Side-chain substitutions in a minibinder against a RES domain-containing protein

The target is a RES domain-containing protein from Gammaproteobacteria.

Target sequence: MPLSDLLTYQLGNCWRIVETQEVAATREITDNADEQSRLEALLDASKPSAPDDCHGLSYLLMTPFRYPPLQYGSRFGSTWERGIFYGAAELDTAFAEAAVYFWLFQQGPITLGPLSCIRDQRTAFSVRIASAKALDLRSAYFKDKIDSIMDPKSWVVSQQLGKEIRETEAEFFWYPSARQDTGTNVAVLTPDAFSTREPDQYQHWQVRLDEETCWFGRAGATSIEFEKSRFLIDGRIPHPCL

Starting binder: PIYIQADPDNPEDSYKQLKRAIRSPGDDKLVLVLNGKEQPGLGEFVKFLARWLRAKKKGISFSFKFFFFFFF

The predicted pose of the binder on its target:
Amino acid sequence: MPLSDLLTYQLGNCWRIVETQEVAATREITDNADEQSRLEALLDASKPSAPDDCHGLSYLLMTPFRYPPLQYGSRFGSTWERGIFYGAAELDTAFAEAAVYFWLFQQGPITLGPLSCIRDQRTAFSVRIASAKALDLRSAYFKDKIDSIMDPKSWVVSQQLGKEIRETEAEFFWYPSARQDTGTNVAVLTPDAFSTREPDQYQHWQVRLDEETCWFGRAGATSIEFEKSRFLIDGRIPHPCL
Amino acid sequence: PIYIQADPDNPEDSYKQLKRAIRSPGDDKLVLVLNGKEQPGLGEFVKFLARWLRAKKKGISFSFKFFFFFFF
């Protein structure tokens, strides 16, 4: 059965977690305002051109399509293909992925004692998506293949599937989260799937991370917490590029 | 353009290159290079250098090698 026969109308919300900048990075790595202004001008001059189909799109929605994947691609995208907007249908699913990336980026000293932790901030935003050309990798058609597609140590099968999905003209697809049980992730292939040109919601979250726990908190909301141990295989978080 | 040679194992060298580029006159732009290839995401690279610098000041280890998988 061709994948194009599986295209259906789908709609939902997509959450994505991005870095909140309390102090401009350009301020932190420069010695004065003149250097900061110089760096900001150089960075602005260095941005890739916006894709034609991203005109009027918020930078938060445009950024994944503006920058191609770098060294190894992504789960469903090869290094020579346009970048994919990844997110999750549920906020806690989006935070599970964010927690994993915190630990993958961090190599904390083992000997820092019980108060050693990283404090940070994140912005969670949502956008509504809808398309008549969408796929759902959670469907029965993919049941026998989904474990290889979501292999925590390899993107070989999933990147080949991503190529096949692009050939159907699919605009987005749902897939199961490897990081949150029963969670749903989304891959958006084109800005045409966004129902709006700007995010619908923004939320500012505090983050605390140590070797055992990642905690997300926001005033007036139930906190979201992950133990690192739930993501370990053979004592480490697996990633296809390791 | 002014080229910044990224080295995942040597963020201090990348930081020094960036500081030299800021202090150089002209209307050039910056280009991030990894393994001989021009890379996008220079703004995210600068954010990782800032995070590395904060970690260094606190004596905390910081793995730089995953920067190129996680732009956003």

All structures and binding changes described here are computed predictions, not measurements.

The Ser61→Pro/Phe66→Lys candidate is predicted to bind about as well as the starting design, which serves as the baseline. The binder's loop loses its contact with target Gln107, and Lys66, in helix 3, only grazes target Leu104, where phenylalanine lay against Leu104, Phe105 and Leu242. Binder Phe67 settles onto target Phe105, perhaps compensating. Neither substitution is kept.

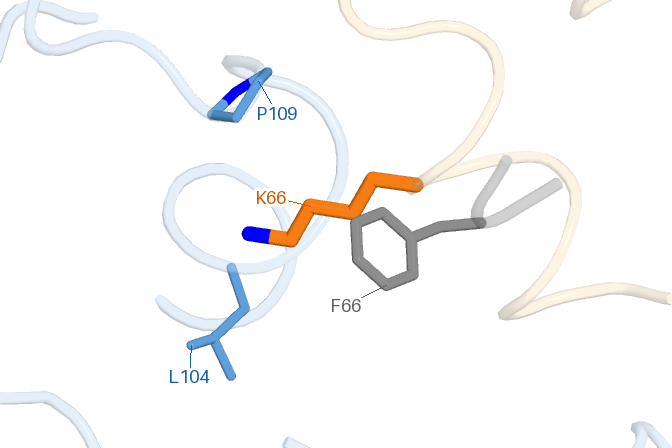
Phe66→Lys near target Leu104 and Pro109, with the old binder overlaid on the new pose, the old side chain gray, the new one orange and target residues blue. Each close-up shows one of several predicted models, with close polar atoms joined by dashes; some don't hold up in repeat predictions, and the text doesn't count them.

Following Lys47→Ile/Ile60→Tyr, the complex shows unchanged predicted binding. In helix 2, isoleucine rests on target Ala25 as lysine did, so that contact seems to need no charge. The larger Tyr60 reaches from its loop to target Ile118, without evident benefit. The baseline stands.

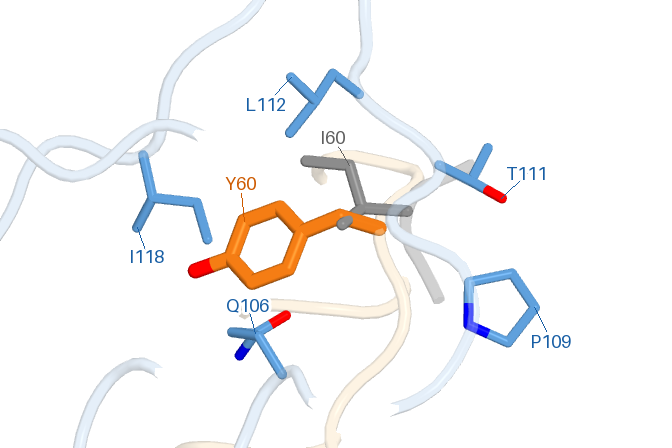
Ile60→Tyr among target Gln106, Pro109, Leu112 and Ile118.

With Arg23→Lys/Asp28→Tyr/Leu34→Ser, the binder is expected to hold the target just as before. Tyr28, in a loop, hydrogen-bonds to target Arg38 and lies against it and Leu42. However, Lys23 in helix 1 lacks arginine's salt bridges to target Asp31 and Glu35, and a backbone hydrogen bond to target Ser46 disappears. Ser34 gives up only a marginal contact. Gains and losses may cancel, and none of the substitutions is kept.

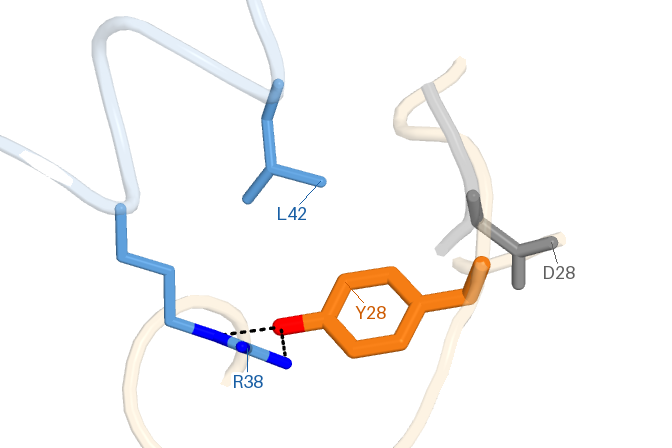
Asp28→Tyr beside target Arg38 and Leu42.

For Arg23→His/Arg51→Gln, predicted binding stays level with the baseline. Both positions trade salt bridges for hydrogen bonds, His23 to target Glu35 and Gln51, in helix 2, to target Glu19. Glutamine also removes a positive charge near target Arg122, which may offset the lost attraction. Both arginines stay.

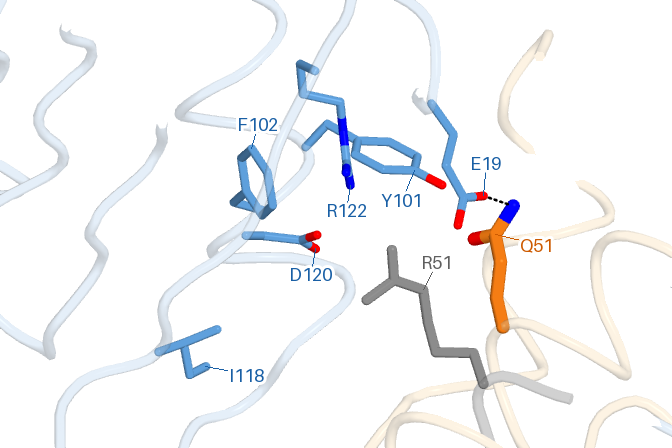
Arg51→Gln near target Glu19 and Arg122.

Arg23→Thr does not alter computed binding and is set aside. The short threonine scarcely reaches target Glu35 and forms neither of arginine's salt bridges. Since it is the only substitution, those bridges appear dispensable here, as can happen when water competes for charged groups.

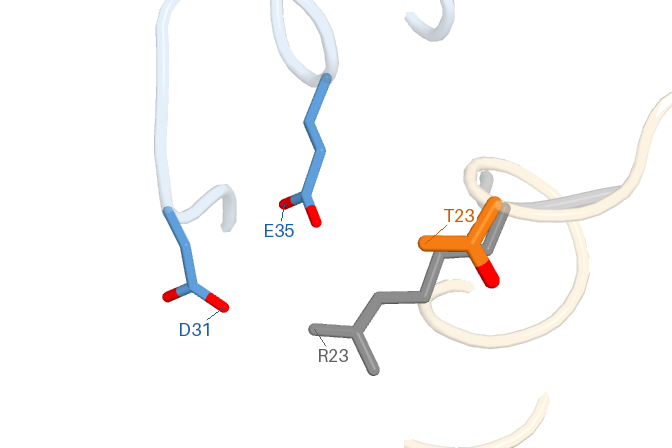
Arg23→Thr opposite target Asp31 and Glu35.

The Phe62→His/Phe72→Thr candidate looks neither better nor worse than the baseline in the model. His62, in a loop, meets target Pro109 and Ile110, while the terminal Thr72 loses phenylalanine's packing on target Pro64 and Tyr67. The binder shifts, exchanging several contacts along helix 3 for no net gain, and the baseline remains.

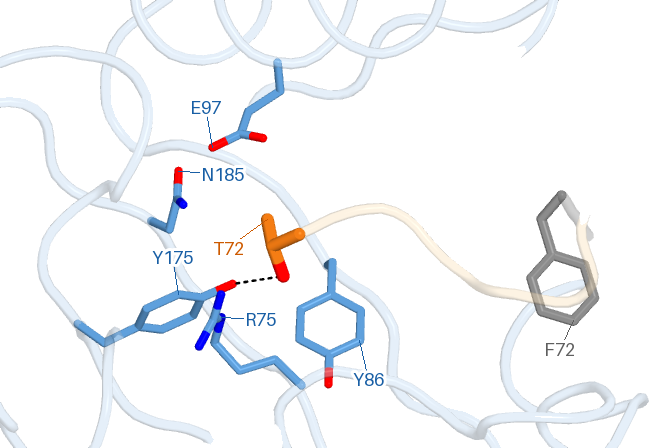
Phe72→Thr near target Arg75, Tyr86 and Glu97, with the old binder overlaid on the new pose.

After Leu30→Gly/Gln39→Lys/Leu49→Phe, modelled binding is unchanged. Glycine in strand 2 gives up leucine's packing on target Leu42 and the backbone hydrogen bond to target Ser46. Position 39 still has no steady partner, and position 49 still only brushes target Ile29. The contacts do not clearly explain why the loss is tolerated. The candidate is dropped.

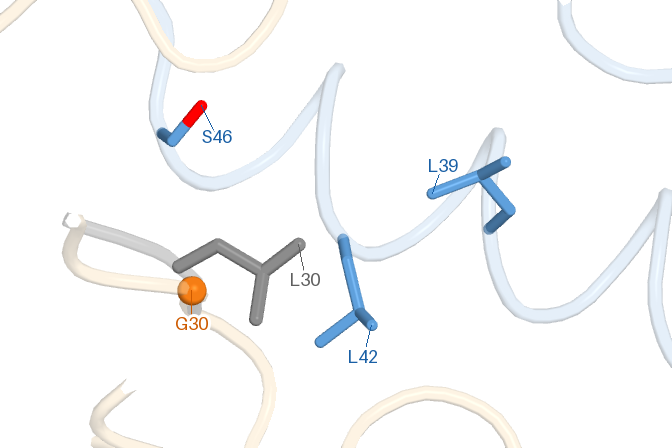
Leu30→Gly near target Leu39, Leu42 and Ser46.

Tyr15→Leu leaves the predicted grip on the target as it was. Leucine in helix 1 covers target Ile29 just as tyrosine did, suggesting that a nonpolar surface suffices without a ring. Tyrosine is retained.

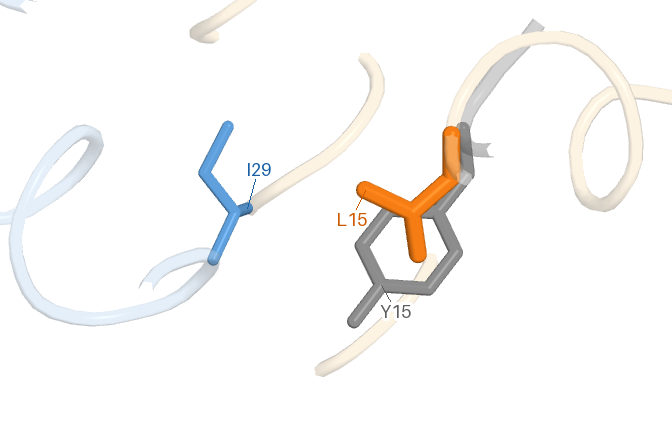
Tyr15→Leu against target Ile29.

With Gly26→Glu/Ile60→Val/Lys65→Ser, computed binding again matches the baseline. All three positions are peripheral before and after, and Glu26 forms no salt bridge with nearby target Arg38. The pose shifts and the phenylalanines of helix 3 change partners to no advantage, so nothing is carried forward.

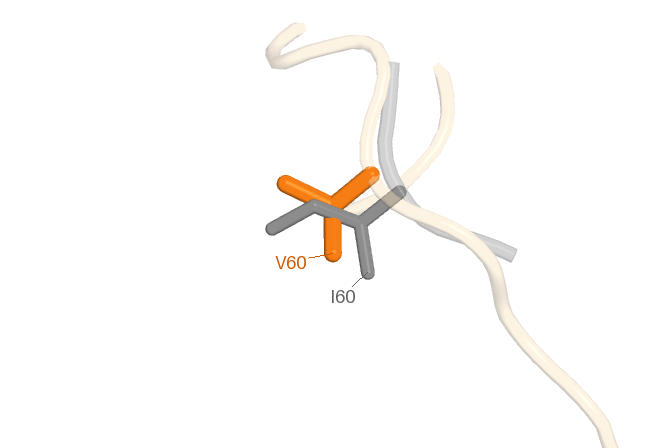
Ile60→Val, with the old binder overlaid on the new pose and no target residue close enough to draw.

Ile22→Val has no appreciable effect on predicted binding. The smaller branched side chain in helix 1 still fits against target Glu35, Arg38 and Leu39, although a backbone hydrogen bond to Arg38 is lost. Preserved packing may be enough. Isoleucine stays.

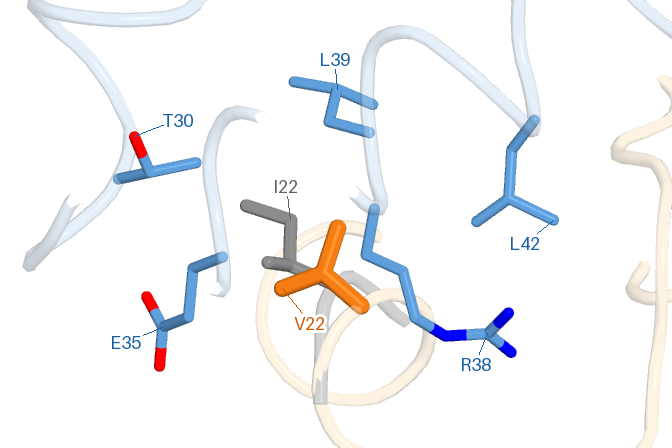
Ile22→Val against target Glu35, Arg38 and Leu39.

The Lys47→Asn/Phe70→Leu/Phe72→Met candidate is modelled as equal to the baseline. Asn47 slackens the contact with target Ala25. The binder's Leu70, in helix 3, keeps target Tyr101 and Phe105 but loses His239, and Met72 moves to target Ser74 and Trp155. This end of the binder seems to accept aliphatic groups in place of rings. The starting design is still the baseline.

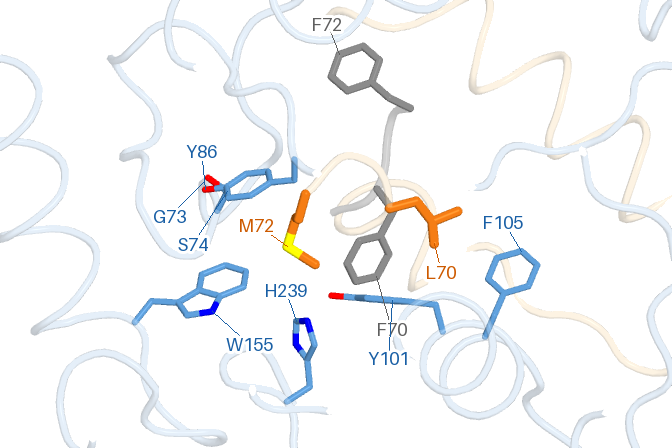
Phe70→Leu/Phe72→Met near target Ser74, Tyr101, Phe105 and Trp155, with the old binder overlaid on the new pose.

Following Arg23→Gln/Glu44→Arg/Phe67→Asn, the complex shows improved predicted binding. Gln23 replaces its predecessor's salt bridges with a hydrogen bond to target Glu35. Arg44, in helix 2, has no steady partner, and Asn67, in helix 3, only skims the target. The pose shifts and some packing is lost, so the contacts do not explain the gain. Reversing the charge at position 44 might suit the target's acidic surface, but no substitution can be credited alone. This candidate becomes the baseline.

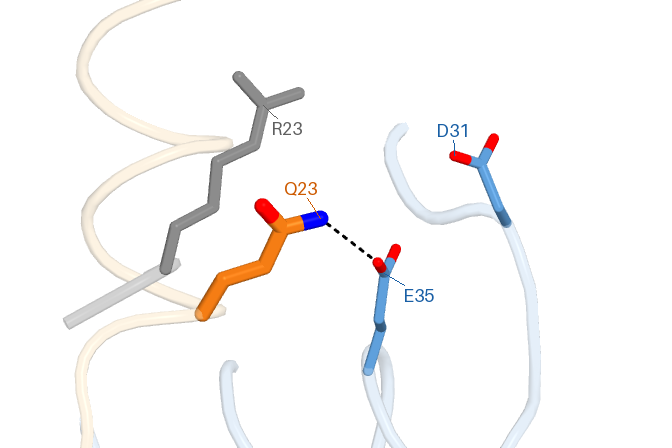
Arg23→Gln opposite target Asp31 and Glu35.

With Arg44→His, the binder is expected to stick about as tightly as the new baseline. Histidine makes only a glancing contact with target Glu22. Arginine itself thus seems unnecessary, and any benefit at this position may have come from removing glutamate. Arg44 stays.

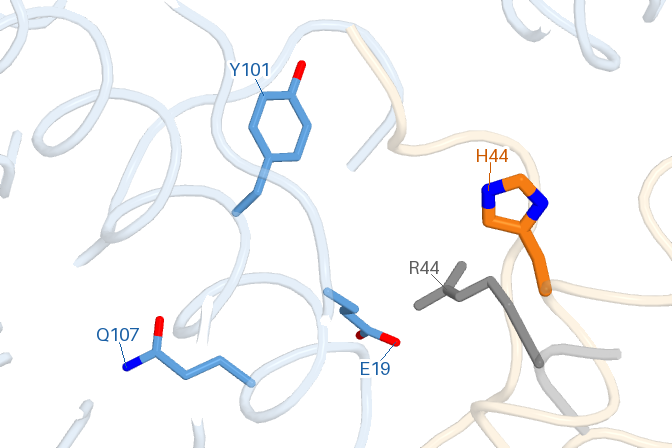
Arg44→His with target Glu19, Tyr101 and Gln107.

For Gly41→His, predicted binding improves greatly over the baseline. Glycine, in the loop before helix 2, made no steady contact. Histidine lies against target Tyr67 and Leu70 and hydrogen-bonds to the backbone of target Pro68. Binder Pro40 and Arg44 also gain packing on this target loop. A ring that offers both a flat face and a polar nitrogen plausibly suits a site of nonpolar side chains and accessible backbone. This single substitution accounts for the gain and joins the baseline.

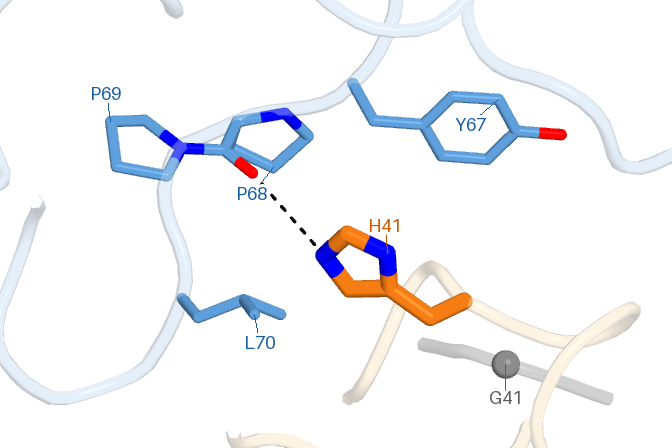
Gly41→His beside target Tyr67, Pro68, Pro69 and Leu70.

Ile22→Asn/Ala50→Tyr does not change computed binding. Asn22 keeps its packing on target Arg38 and Leu39 and adds hydrogen bonds to the target backbone, while Tyr50, in helix 2, meets the same target Ala25 and Glu28 as alanine. The pose shifts, and binder Lys19 loses its salt bridge to target Glu35, among other exchanges that may balance out. Neither substitution is kept.

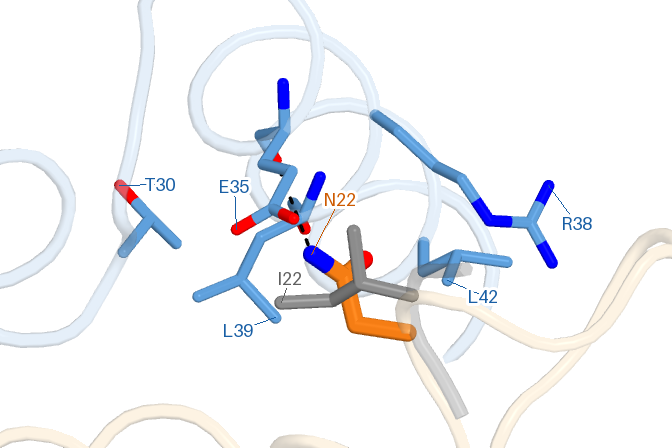
Ile22→Asn near target Glu35, Arg38 and Leu39.

The Ser24→Trp/Leu42→Ile candidate looks no stronger or weaker than the baseline in the prediction. Loop position 24 bonds to target Arg38 through its backbone, which tryptophan can do as well as serine. Ile42, in helix 2, preserves the packing on target Leu43. The baseline is unchanged.

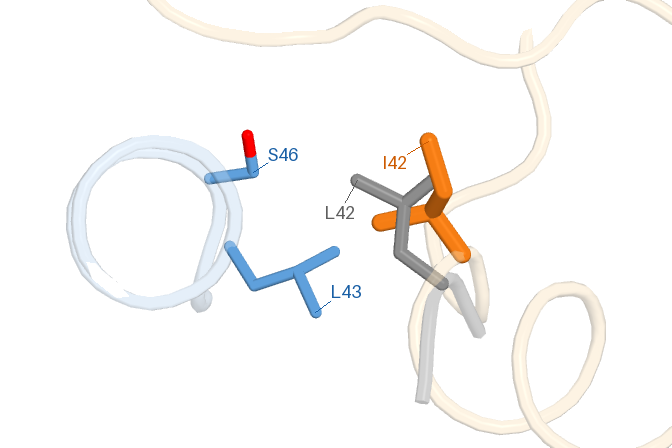
Leu42→Ile beside target Leu43 and Ser46.

After Gln23→Arg/Phe66→Lys, modelled binding improves. Arg23 restores the salt bridges to target Asp31 and Glu35. Phe66 had no steady contact in this baseline, whereas lysine lies along target Phe105 and hydrogen-bonds to the backbone of target Leu104, as its long stem and polar tip allow. Lys66 brought no gain alongside Pro61 earlier, and Arg23 seemed dispensable, so the benefit probably depends on context and cannot be assigned to either. Both enter the baseline.

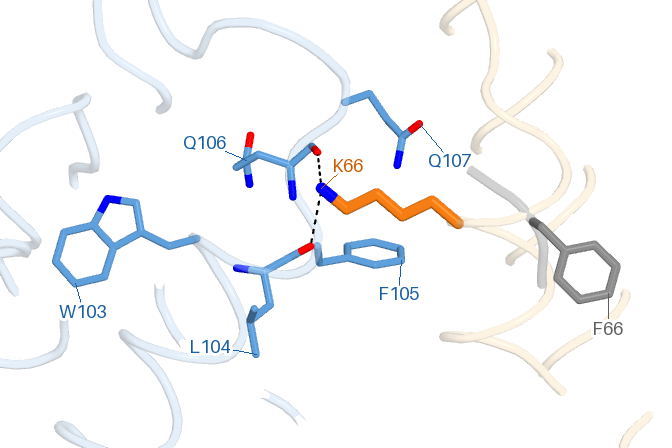
Phe66→Lys beside target Leu104 and Phe105.

With His41→Gly/Lys47→Ser/Lys66→Phe, the binder is predicted to stick far less tightly. Gly41 abandons the target loop from Tyr67 to Leu70, Ser47 loses the salt bridge that lysine now makes with target Glu19, and Phe66 finds no steady partner. Binder Val46 also loses some packing. The earlier isolated gain points to His41 as a major cause, though the other substitutions may contribute. The candidate is discarded.

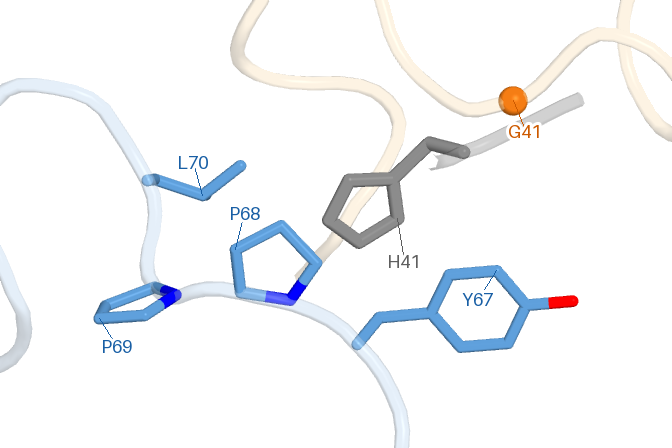
His41→Gly beside target Tyr67, Pro68, Pro69 and Leu70.

The best design carries Gly41→His/Glu44→Arg/Phe66→Lys/Phe67→Asn. It is predicted to bind far better than the starting design, with a confidently modelled interface.

Final binder: PIYIQADPDNPEDSYKQLKRAIRSPGDDKLVLVLNGKEQPHLGRFVKFLARWLRAKKKGISFSFKKNFFFFF

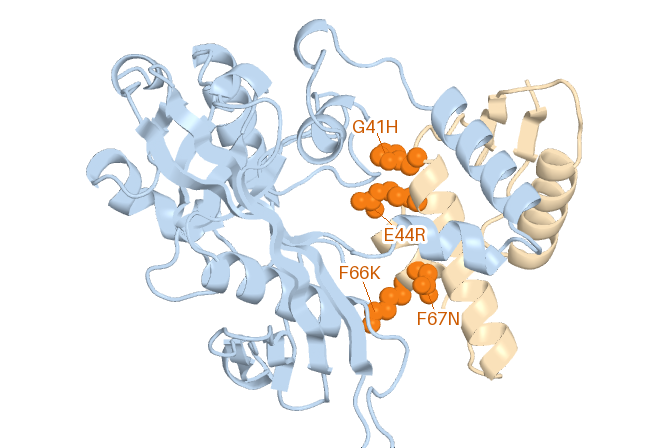
The final complex, with the target pale blue, the binder pale orange and side chains that differ from the start shown as orange spheres.

Above all, the predictions favor histidine at binder position 41, packing on the target's Tyr67–Leu70 loop and bonding to its backbone. Nonpolar contacts carry much of the remaining interface: binder Tyr15, Ile22, Leu42, Val46 and Leu53 cover target Ile29, Leu39 and Leu43, while binder Phe69, Phe70 and Phe71 meet the region of target Tyr101, Phe105 and His239. Similar nonpolar replacements are tolerated at 15, 22, 42 and 70.

Basic residues at binder positions 19, 23, 47 and 54 complement target Asp31, Glu35, Glu19 and Glu28, although 23 and 47 accepted neutral residues on the starting design. Lys66, Asn67 and a non-acidic residue at 44 are favored only as parts of combinations. The predictions argue against leaving glycine at 41, and give no reason to add bulk at 24, 28, 50 or 60, where candidates with larger rings bring no net gain.